Design review of a nanobody against lysozyme

Target lysozyme sequence: MFKPIAILLLVVAGSFARQINNEGLKLIKSFEGFRANFYKDAVGIKTIGYGHACHANDCSHIHPPITEAQGSALLLKDLVSYENCVEKFVHLDDDKFAAMVSFVYNLGCGSLTQSTIGKYLRQHNYRGAAGQFHLWVHAGGKVLQGLVRRRNAERTLFCKSGGC

Starting nanobody sequence, numbered sequentially rather than by an antibody scheme: EVQVVESGGGLVQPGGSLRLSCAASGFPFHTLIYAYGWYRQAPGNQHERVAIIANRDRTNYPDSVKGRFTISRDNAKNTGYLQMNSLKSEDTAVYYCATAVQDGKFESEYYWGQGTQVTVSS

Predicted complex (target, then binder):
């Protein structure tokens, strides 16, 4: 009797996190902006790079000023949980994947998993999903023009490979 | 009308635990809530922020509560939570929740609750 268990171990070892493509990374970077030195965000959380947040002792290994490459590396690490959130929920082409990762990175994973856009994605209704981006533009009871621009850029990337 | 309502306060013995809830309502549908913050004020003291959870679940705590208090959020319910463990008499205060919504990159608009009393007494 020869194996099959070894094949199962290889499948488990294939736990590579899917990464967004370069266009998605550029999109996120353009909206997050880069800071080489520590700063406090809108609610006083110590932050650096492309919006990398520090907790107590979390940033003790970071010595500003950081380079863009170092900021990009921090962003790639920060994106892993959001990449996993999207891939676990639905499998998309590379452009749709990157757009949705940017979307949930900004709004949280619940904006995908508990929303009409998530429902459309699971139905393979990409035209319907694309039509939902413009709804996600409010902060504090107001339409925020920065969110409008971000949603438009995300929709454009989402639709780049077609199906919209 | 935006409302922020705290619940879960009460009387507890030293070493005990409480879980506070912060329910936010009245925001337009699809509103981005940037952060939930918990603040406390004991008689004769200034407000102290004891926990914050911001976008992407970024958290921060002062040393006075670190390791004992845990903040969390459920964005689907627009609710924040504060789990308070190993409570001490010096934790006795009125606890306030604030939601922060970001109007611009460096600006936040805060909405405050009415407070809930926490009393730690033998």
């Amino acid at each position: 009797m020869f194996k099959p268990i070894a094949i199962l171990l290889l499948v488990v070892a294939g736990s590579f996190a899917r990464q967004i493509n370069n266009e998605g990374l550029k999109l996120i970077k353009s909206f997050e902006g880069f800071r080489a030195n520590f700063y406090k965000d809108a609610v006083g959380i110590k932050t650096i790079g492309y919006g990398h947040a520090c907790h107590a002792n979390d940033c003790s290994h970071i010595h500003p000023p950081i380079t863009e490459a170092q900021g990009s590396a921090l962003l790639l690490k920060d994106l892993v949980s959001y990449e996993n959130c999207v891939e676990k929920f639905v499998h998309l082409d590379d452009d749709k994947f990157a757009a949705m990762v940017s979307f949930v990175y900004n709004l949280g994973c619940g904006s995908l998993t508990q929303s009409t856009i998530g429902k459309y994605l699971r139905q393979h209704n990409y035209r319907g999903a694309a039509g939902q981006f413009h709804l996600w533009v409010h902060a504090g009871g107001k339409v925020l023009q920065g969110l409008v621009r971000r949603r438009n850029a995300e929709r454009t990337l989402f639709c780049k490979s077609g199906g919209c | 009308e935006v409302q922020v309502v705290e619940s879960g306060g009460g009387l507890v013995q030293p070493g005990g635990s409480l879980r506070l809830s912060c329910a936010a309502s009245g925001f337009p549908f699809h509103t981005l809530i940037y952060a939930y913050g918990w603040y406390r004020q004991a008689p004769g003291n200034q407000h102290e922020r004891v926990a914050i959870i911001a976008n992407r679940d970024r958290t921060n705590y002062p040393d006075s509560v670190k390791g004992r208090f845990t903040i969390s959020r459920d964005n689907a319910k627009n609710t924040g939570y504060l789990q308070m463990n190993s409570l001490k008499s010096e934790d006795t205060a009125v606890y306030y929740c604030a939601t922060a919504v970001q109007d611009g990159k460096f600006e936040s608009e805060y909405y405050w609750g009415q407070g809930t009393q926490v009393t730690v007494s033998s």

All structures and binding outcomes described here were predicted by a model, not measured.

Step 1. D103L replaced Asp103 in the nanobody's CDR3, which only grazed lysozyme's Leu144. The variant was predicted to bind far better and became the best design so far. Leu103 lay lightly against target Ala139 and Leu144, nonpolar neighbours that probably suit leucine better than a charge. Nearby, binder Phe106 settled against target Tyr39, and binder Lys105 hydrogen-bonded to the backbone of target Glu32, though it also approached the target's like-charged Arg35.

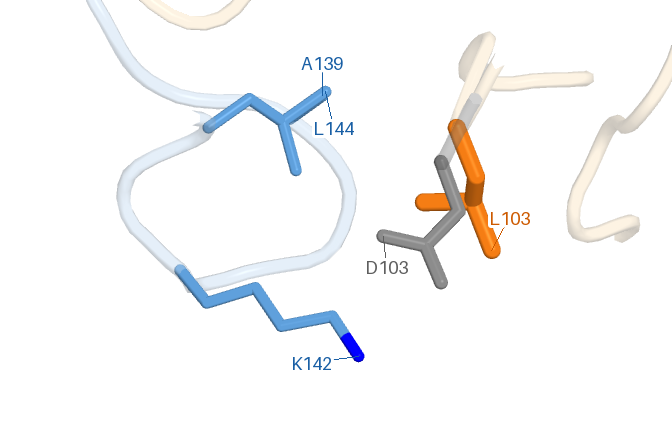
D103L is shown with the old side chain gray, the new one orange, and target Ala139, Lys142 and Leu144 blue. Each close-up shows one of several predicted models, with close polar atoms joined by dashes; some don't hold up in repeat predictions, and the text doesn't count them.

Step 2. T31L enlarged a CDR1 threonine that brushed the target loop at His138, Ala139 and Gly140. By the model, the variant was far less likely to bind, and it was dropped. No reliable pose emerged; leucine may be too bulky beside this loop.

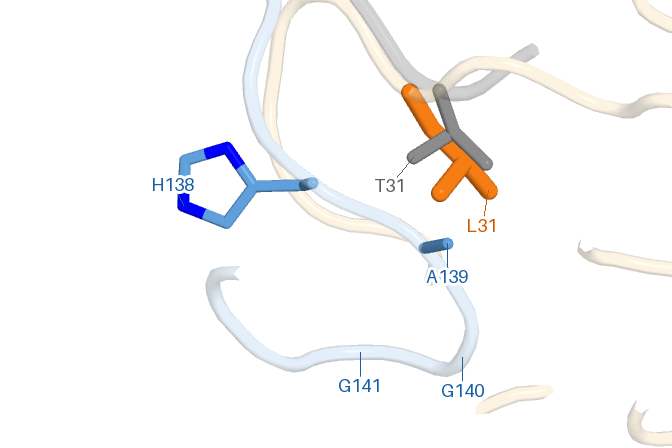
T31L is shown beside target His138, Ala139, Gly140 and Gly141.

Step 3. T31L was paired with Y111W in CDR3, where Tyr111, like Thr31, skimmed target Gly140. The pair was expected to hurt greatly and was not kept. The model could not place the nanobody with confidence. Since T31L had done the same alone, the effect of Y111W remained unknown.

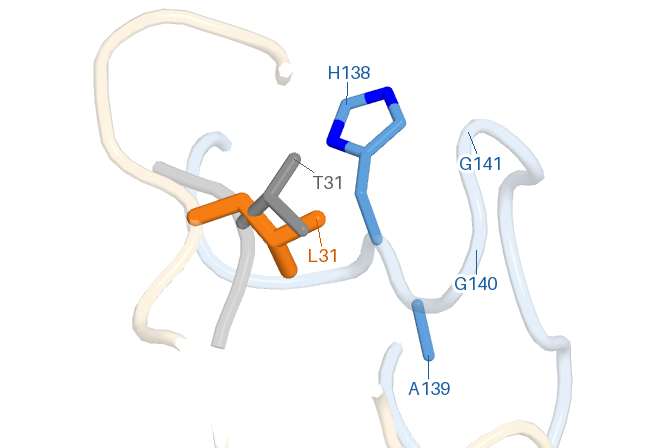
T31L, one of the paired mutations, is shown with target His138 through Gly141.

Step 4. N60L changed a CDR2 asparagine that had no consistent contact with lysozyme. Predicted binding was about the same, so Asn60 stayed. Leu60 just reached target Asn57, probably burying too little surface to matter.

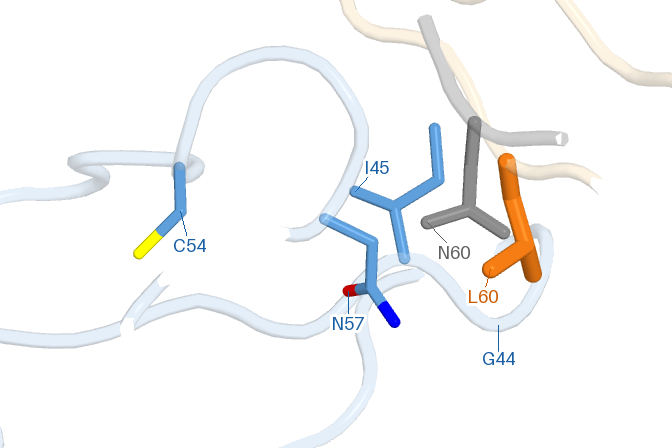
N60L is shown with target Gly44, Ile45, Cys54 and Asn57.

Step 5. Q102F and F106V altered CDR3, where Gln102 rested on target Ala42 and Phe106 on target Arg35 and Tyr39. The variant was predicted to bind far worse and was set aside. Its pose was uncertain. Removing one aromatic ring may have cost packing, or adding the other may have crowded the loop.

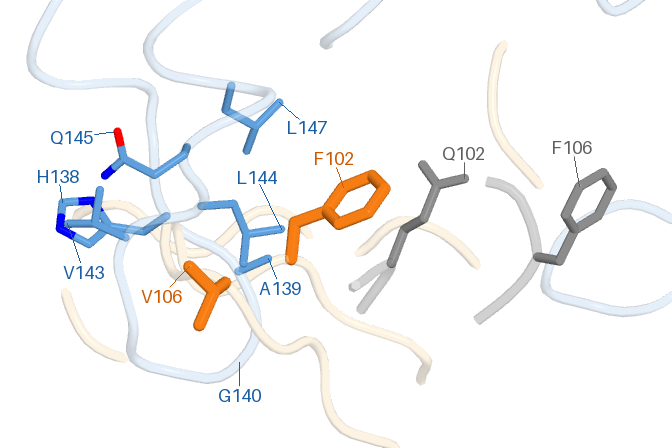
Q102F and F106V are overlaid on the earlier design's pose, with target residues including His138, Ala139 and Leu144.

Step 6. R58V in CDR2 came with S108A in CDR3. Arg58 had formed a salt bridge with target Asp41 and touched Ala53, while Ser108 had hydrogen-bonded to the backbone of target Ala42. Together the mutations were expected to help, and both joined D103L in the best design so far. Val58 nestled against target Ile45, Ala53 and His55, and Ala108 stayed against Ala42. Binder Thr59 and Asn60 gained hydrogen bonds to the target backbone at Ala56 and Cys54, respectively, although binder Arg56 neared target Arg150. Smaller side chains may have let CDR2 sit closer, but neither mutation was tested alone.

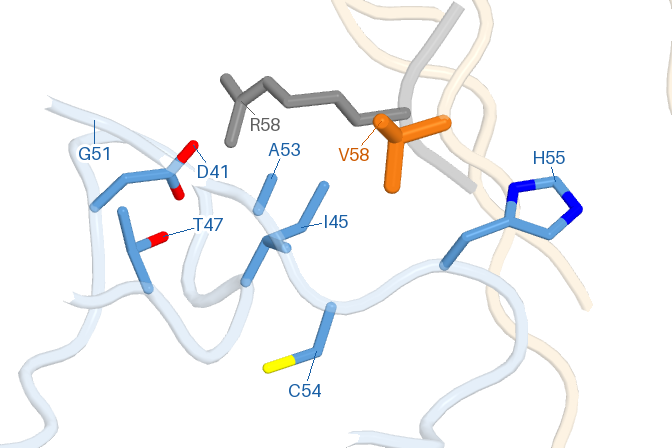
R58V is shown among target residues including Asp41, Ile45, Ala53 and His55.

Step 7. A35K changed a CDR1 alanine lying against target Val43, and Y61P a CDR2 tyrosine whose backbone hydrogen-bonded to target Asn57. The model made this variant far less likely to bind, and it was discarded. With no dependable pose, the cause stayed open: lysine might fit poorly against valine, or proline might disrupt the backbone contact.

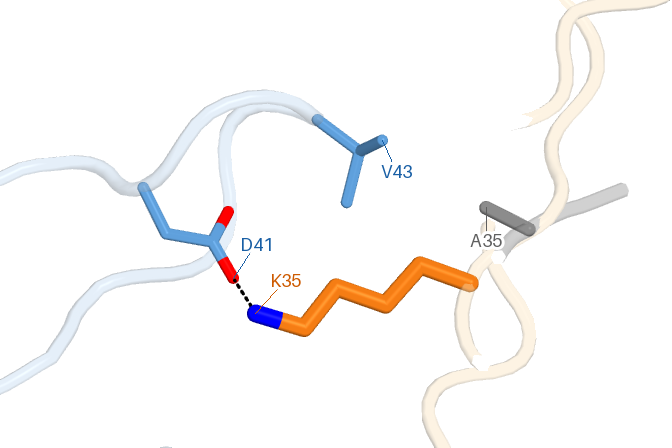
A35K is shown with target Asp41 and Val43.

Step 8. Y34E replaced a CDR1 tyrosine that hydrogen-bonded to target Asp41 and leaned on Val43. It was predicted to bind worse, so Tyr34 remained. Glu34 made neither contact and put a negative charge near Asp41, probably turning attraction into repulsion.

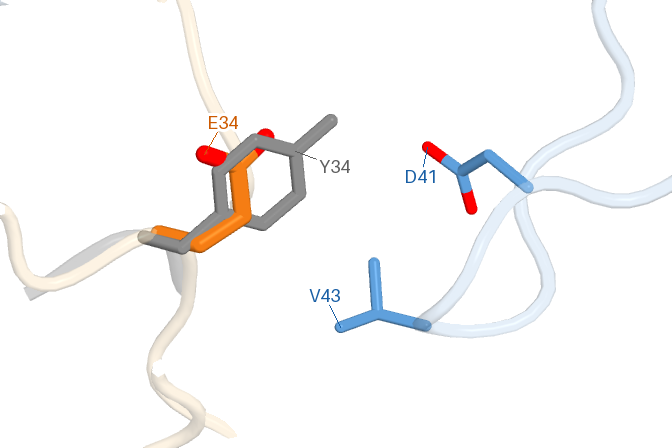
Y34E is shown next to target Asp41 and Val43.

Step 9. N60L was tried again, now that binder Asn60 hydrogen-bonded to the backbone of target Cys54 and touched Asn57. It was expected neither to help nor to hurt and was not adopted. Leu60 lay against target Ile45, Ala56 and Asn57, so added packing may have offset the lost bond.

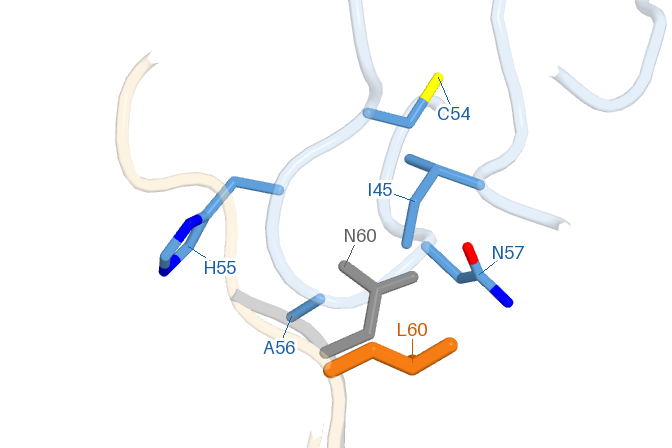
N60L is shown with target Ile45, Cys54, Ala56 and Asn57.

Step 10. R56Y was combined with Q102F. In CDR2, Arg56 formed a salt bridge with target Glu32, lay against Tyr82 and Tyr105, and hydrogen-bonded to the latter's backbone. Binder Gln102 grazed target Ala42, Ala139 and Leu144. The combination was predicted to bind far worse and was dropped. The model found no firm pose. Losing the salt bridge is a plausible cause, but Q102F, also present in step 5, could be responsible.

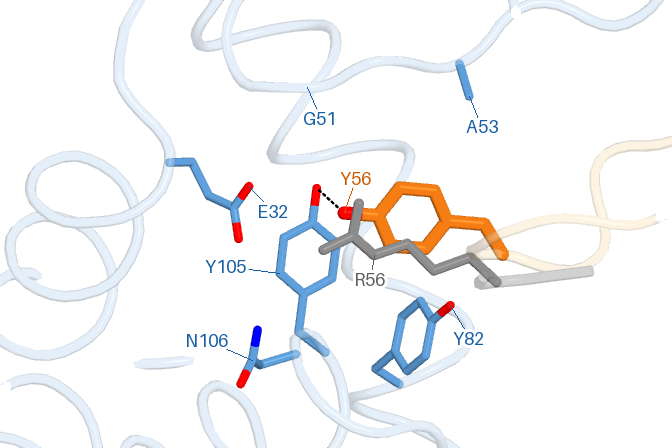
R56Y is shown among target residues including Glu32, Tyr82 and Tyr105.

Step 11. N60W put a large ring in place of the CDR2 asparagine contacting target Cys54 and Asn57. By the model, binding was about as likely as before, and Asn60 was retained. Trp60 rested on target Asn57, suggesting a position with room to spare but little to gain.

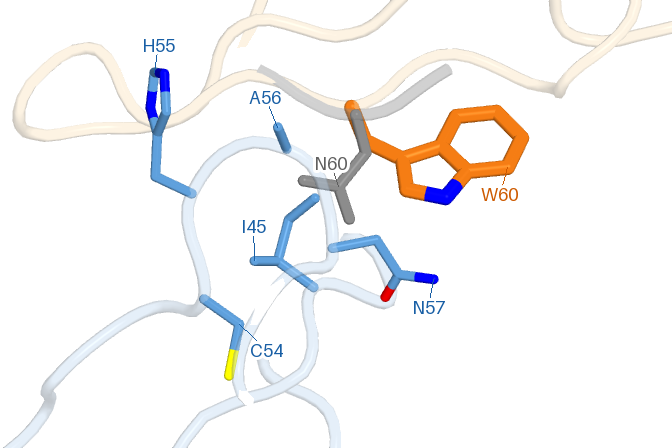
N60W is shown with target Ile45 and Cys54 through Asn57.

Step 12. A100H enlarged a CDR3 alanine in faint contact with target Val43. The mutation was expected to hurt and was left out. His100 pressed against Val43, and binder Leu32 gained a backbone hydrogen bond with target His138. These added contacts did not explain the decline.

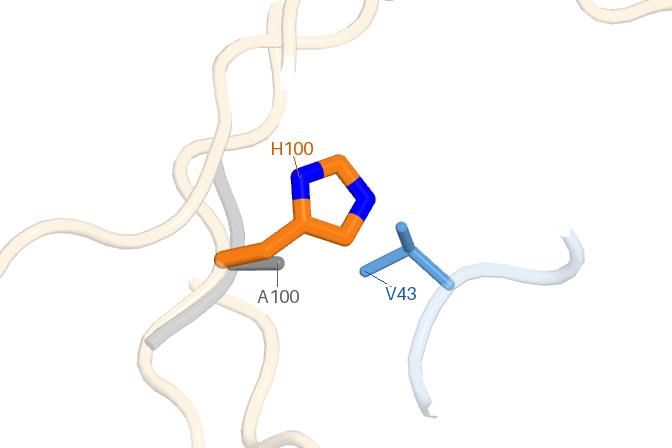
A100H is shown beside target Val43.

Step 13. F29P replaced a CDR1 phenylalanine that only skimmed target His138. The variant was predicted to bind better and became the best design so far. Pro29 lightly touched target Leu135 and His138. Binder Arg56 moved away from the like-charged target Arg150, but binder Val58 lost its packing with target His55, and binder Asn60 its bond to target Cys54. The contacts offered no clear explanation; proline may have steadied CDR1.

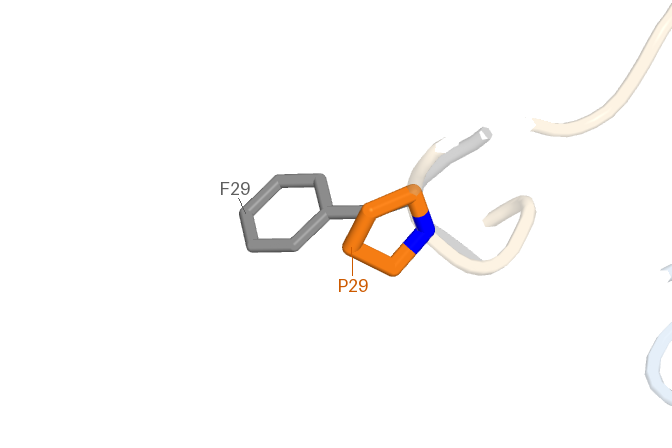
F29P is shown with no target residue close enough to draw.

Step 14. N55R changed a CDR2 asparagine that brushed target Tyr105 and Asn106, and A108K the CDR3 alanine against target Ala42. The pair was expected to hurt badly and was not kept. Arg55 formed a salt bridge with target Glu32 and Lys108 still touched Ala42, but binder Lys105 lost its packing against target Tyr39 and its backbone bond with Ala42. The longer side chain at 108 may have displaced CDR3, though the two effects could not be separated.

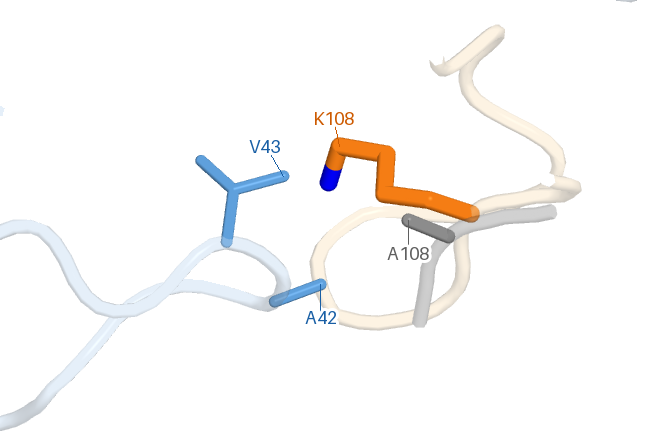
A108K is shown with target Ala42 and Val43.

Step 15. A35E replaced the CDR1 alanine resting on target Val43. The variant was far less likely to bind, by the model, and Ala35 stayed. Glu35 still contacted Val43, while binder Thr59 lost its backbone bond with target Ala56, despite gains elsewhere. A long, charged side chain probably sits poorly against this nonpolar spot, which would also fit A35K in step 7.

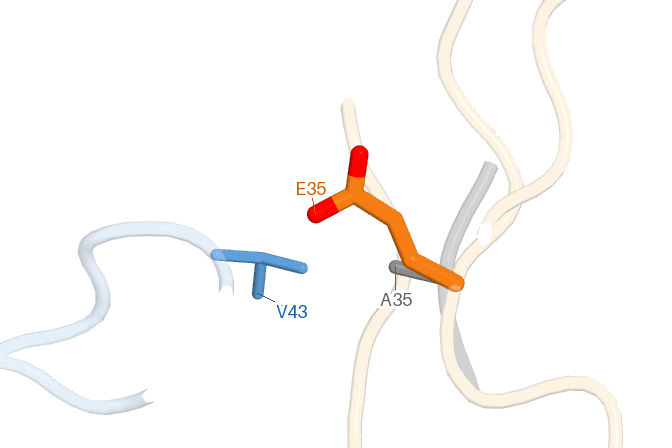
A35E is shown next to target Val43.

Step 16. Y110W enlarged a CDR3 tyrosine that grazed target Ala42 and Val43. Predicted binding was essentially unchanged, and Tyr110 was kept. Trp110 lay against Val43, but binder Tyr34 lost its packing against target Asp41, so the changes may have cancelled.

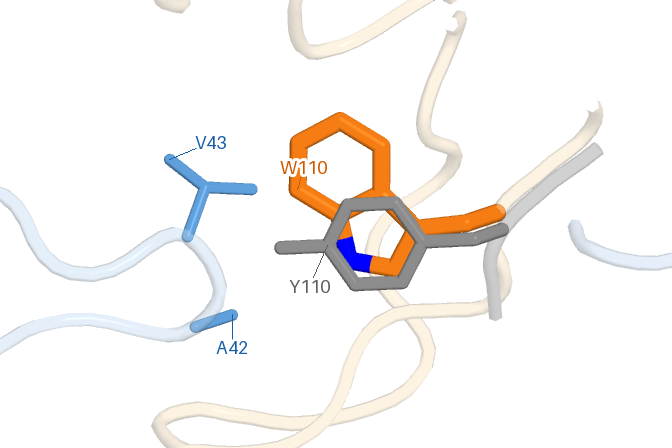
Y110W is shown with target Ala42 and Val43.

The best design overall carried F29P, R58V, D103L and S108A. It had a confidently modelled interface and was predicted to bind far better than the start.

Its sequence was: EVQVVESGGGLVQPGGSLRLSCAASGFPPHTLIYAYGWYRQAPGNQHERVAIIANRDVTNYPDSVKGRFTISRDNAKNTGYLQMNSLKSEDTAVYYCATAVQLGKFEAEYYWGQGTQVTVSS

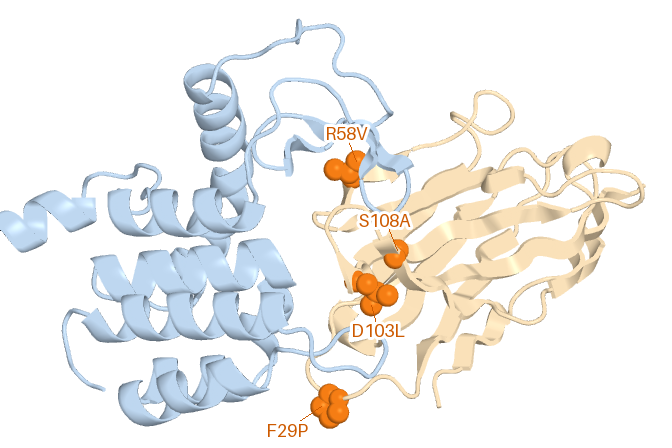
The whole complex shows lysozyme in pale blue and the nanobody in pale orange, with the F29P, R58V, D103L and S108A side chains as orange spheres.

Against this lysozyme, the predictions favored mostly nonpolar contact with the target's loops. Leucine at binder position 103, near target Ala139 and Leu144, gave the largest predicted gain. Binder Pro28, His30 and Val101 covered the target from Leu135 to Gly141, and proline was preferred to phenylalanine at binder position 29. Around target Ala42, Val43 and Ala53, the model favored compact binder residues: Ala35, Ala100, and Val58 and Ala108 as a pair. The polar anchors appeared to be binder Tyr34 with target Asp41, binder Arg56 with target Glu32, and bonds from binder Arg49, Thr59 and Lys105 to the target backbone, although only Tyr34 among these was mutated alone.

The predictions disfavored glutamate at binder positions 34 and 35, leucine at 31 and histidine at 100. Mutations at 55, 56, 61, 102 and 106, and lysine at 35 or 108, fared poorly but were tried only in pairs, so they call for caution. Larger hydrophobic side chains at 60 and 110 were tolerated without improving predicted binding.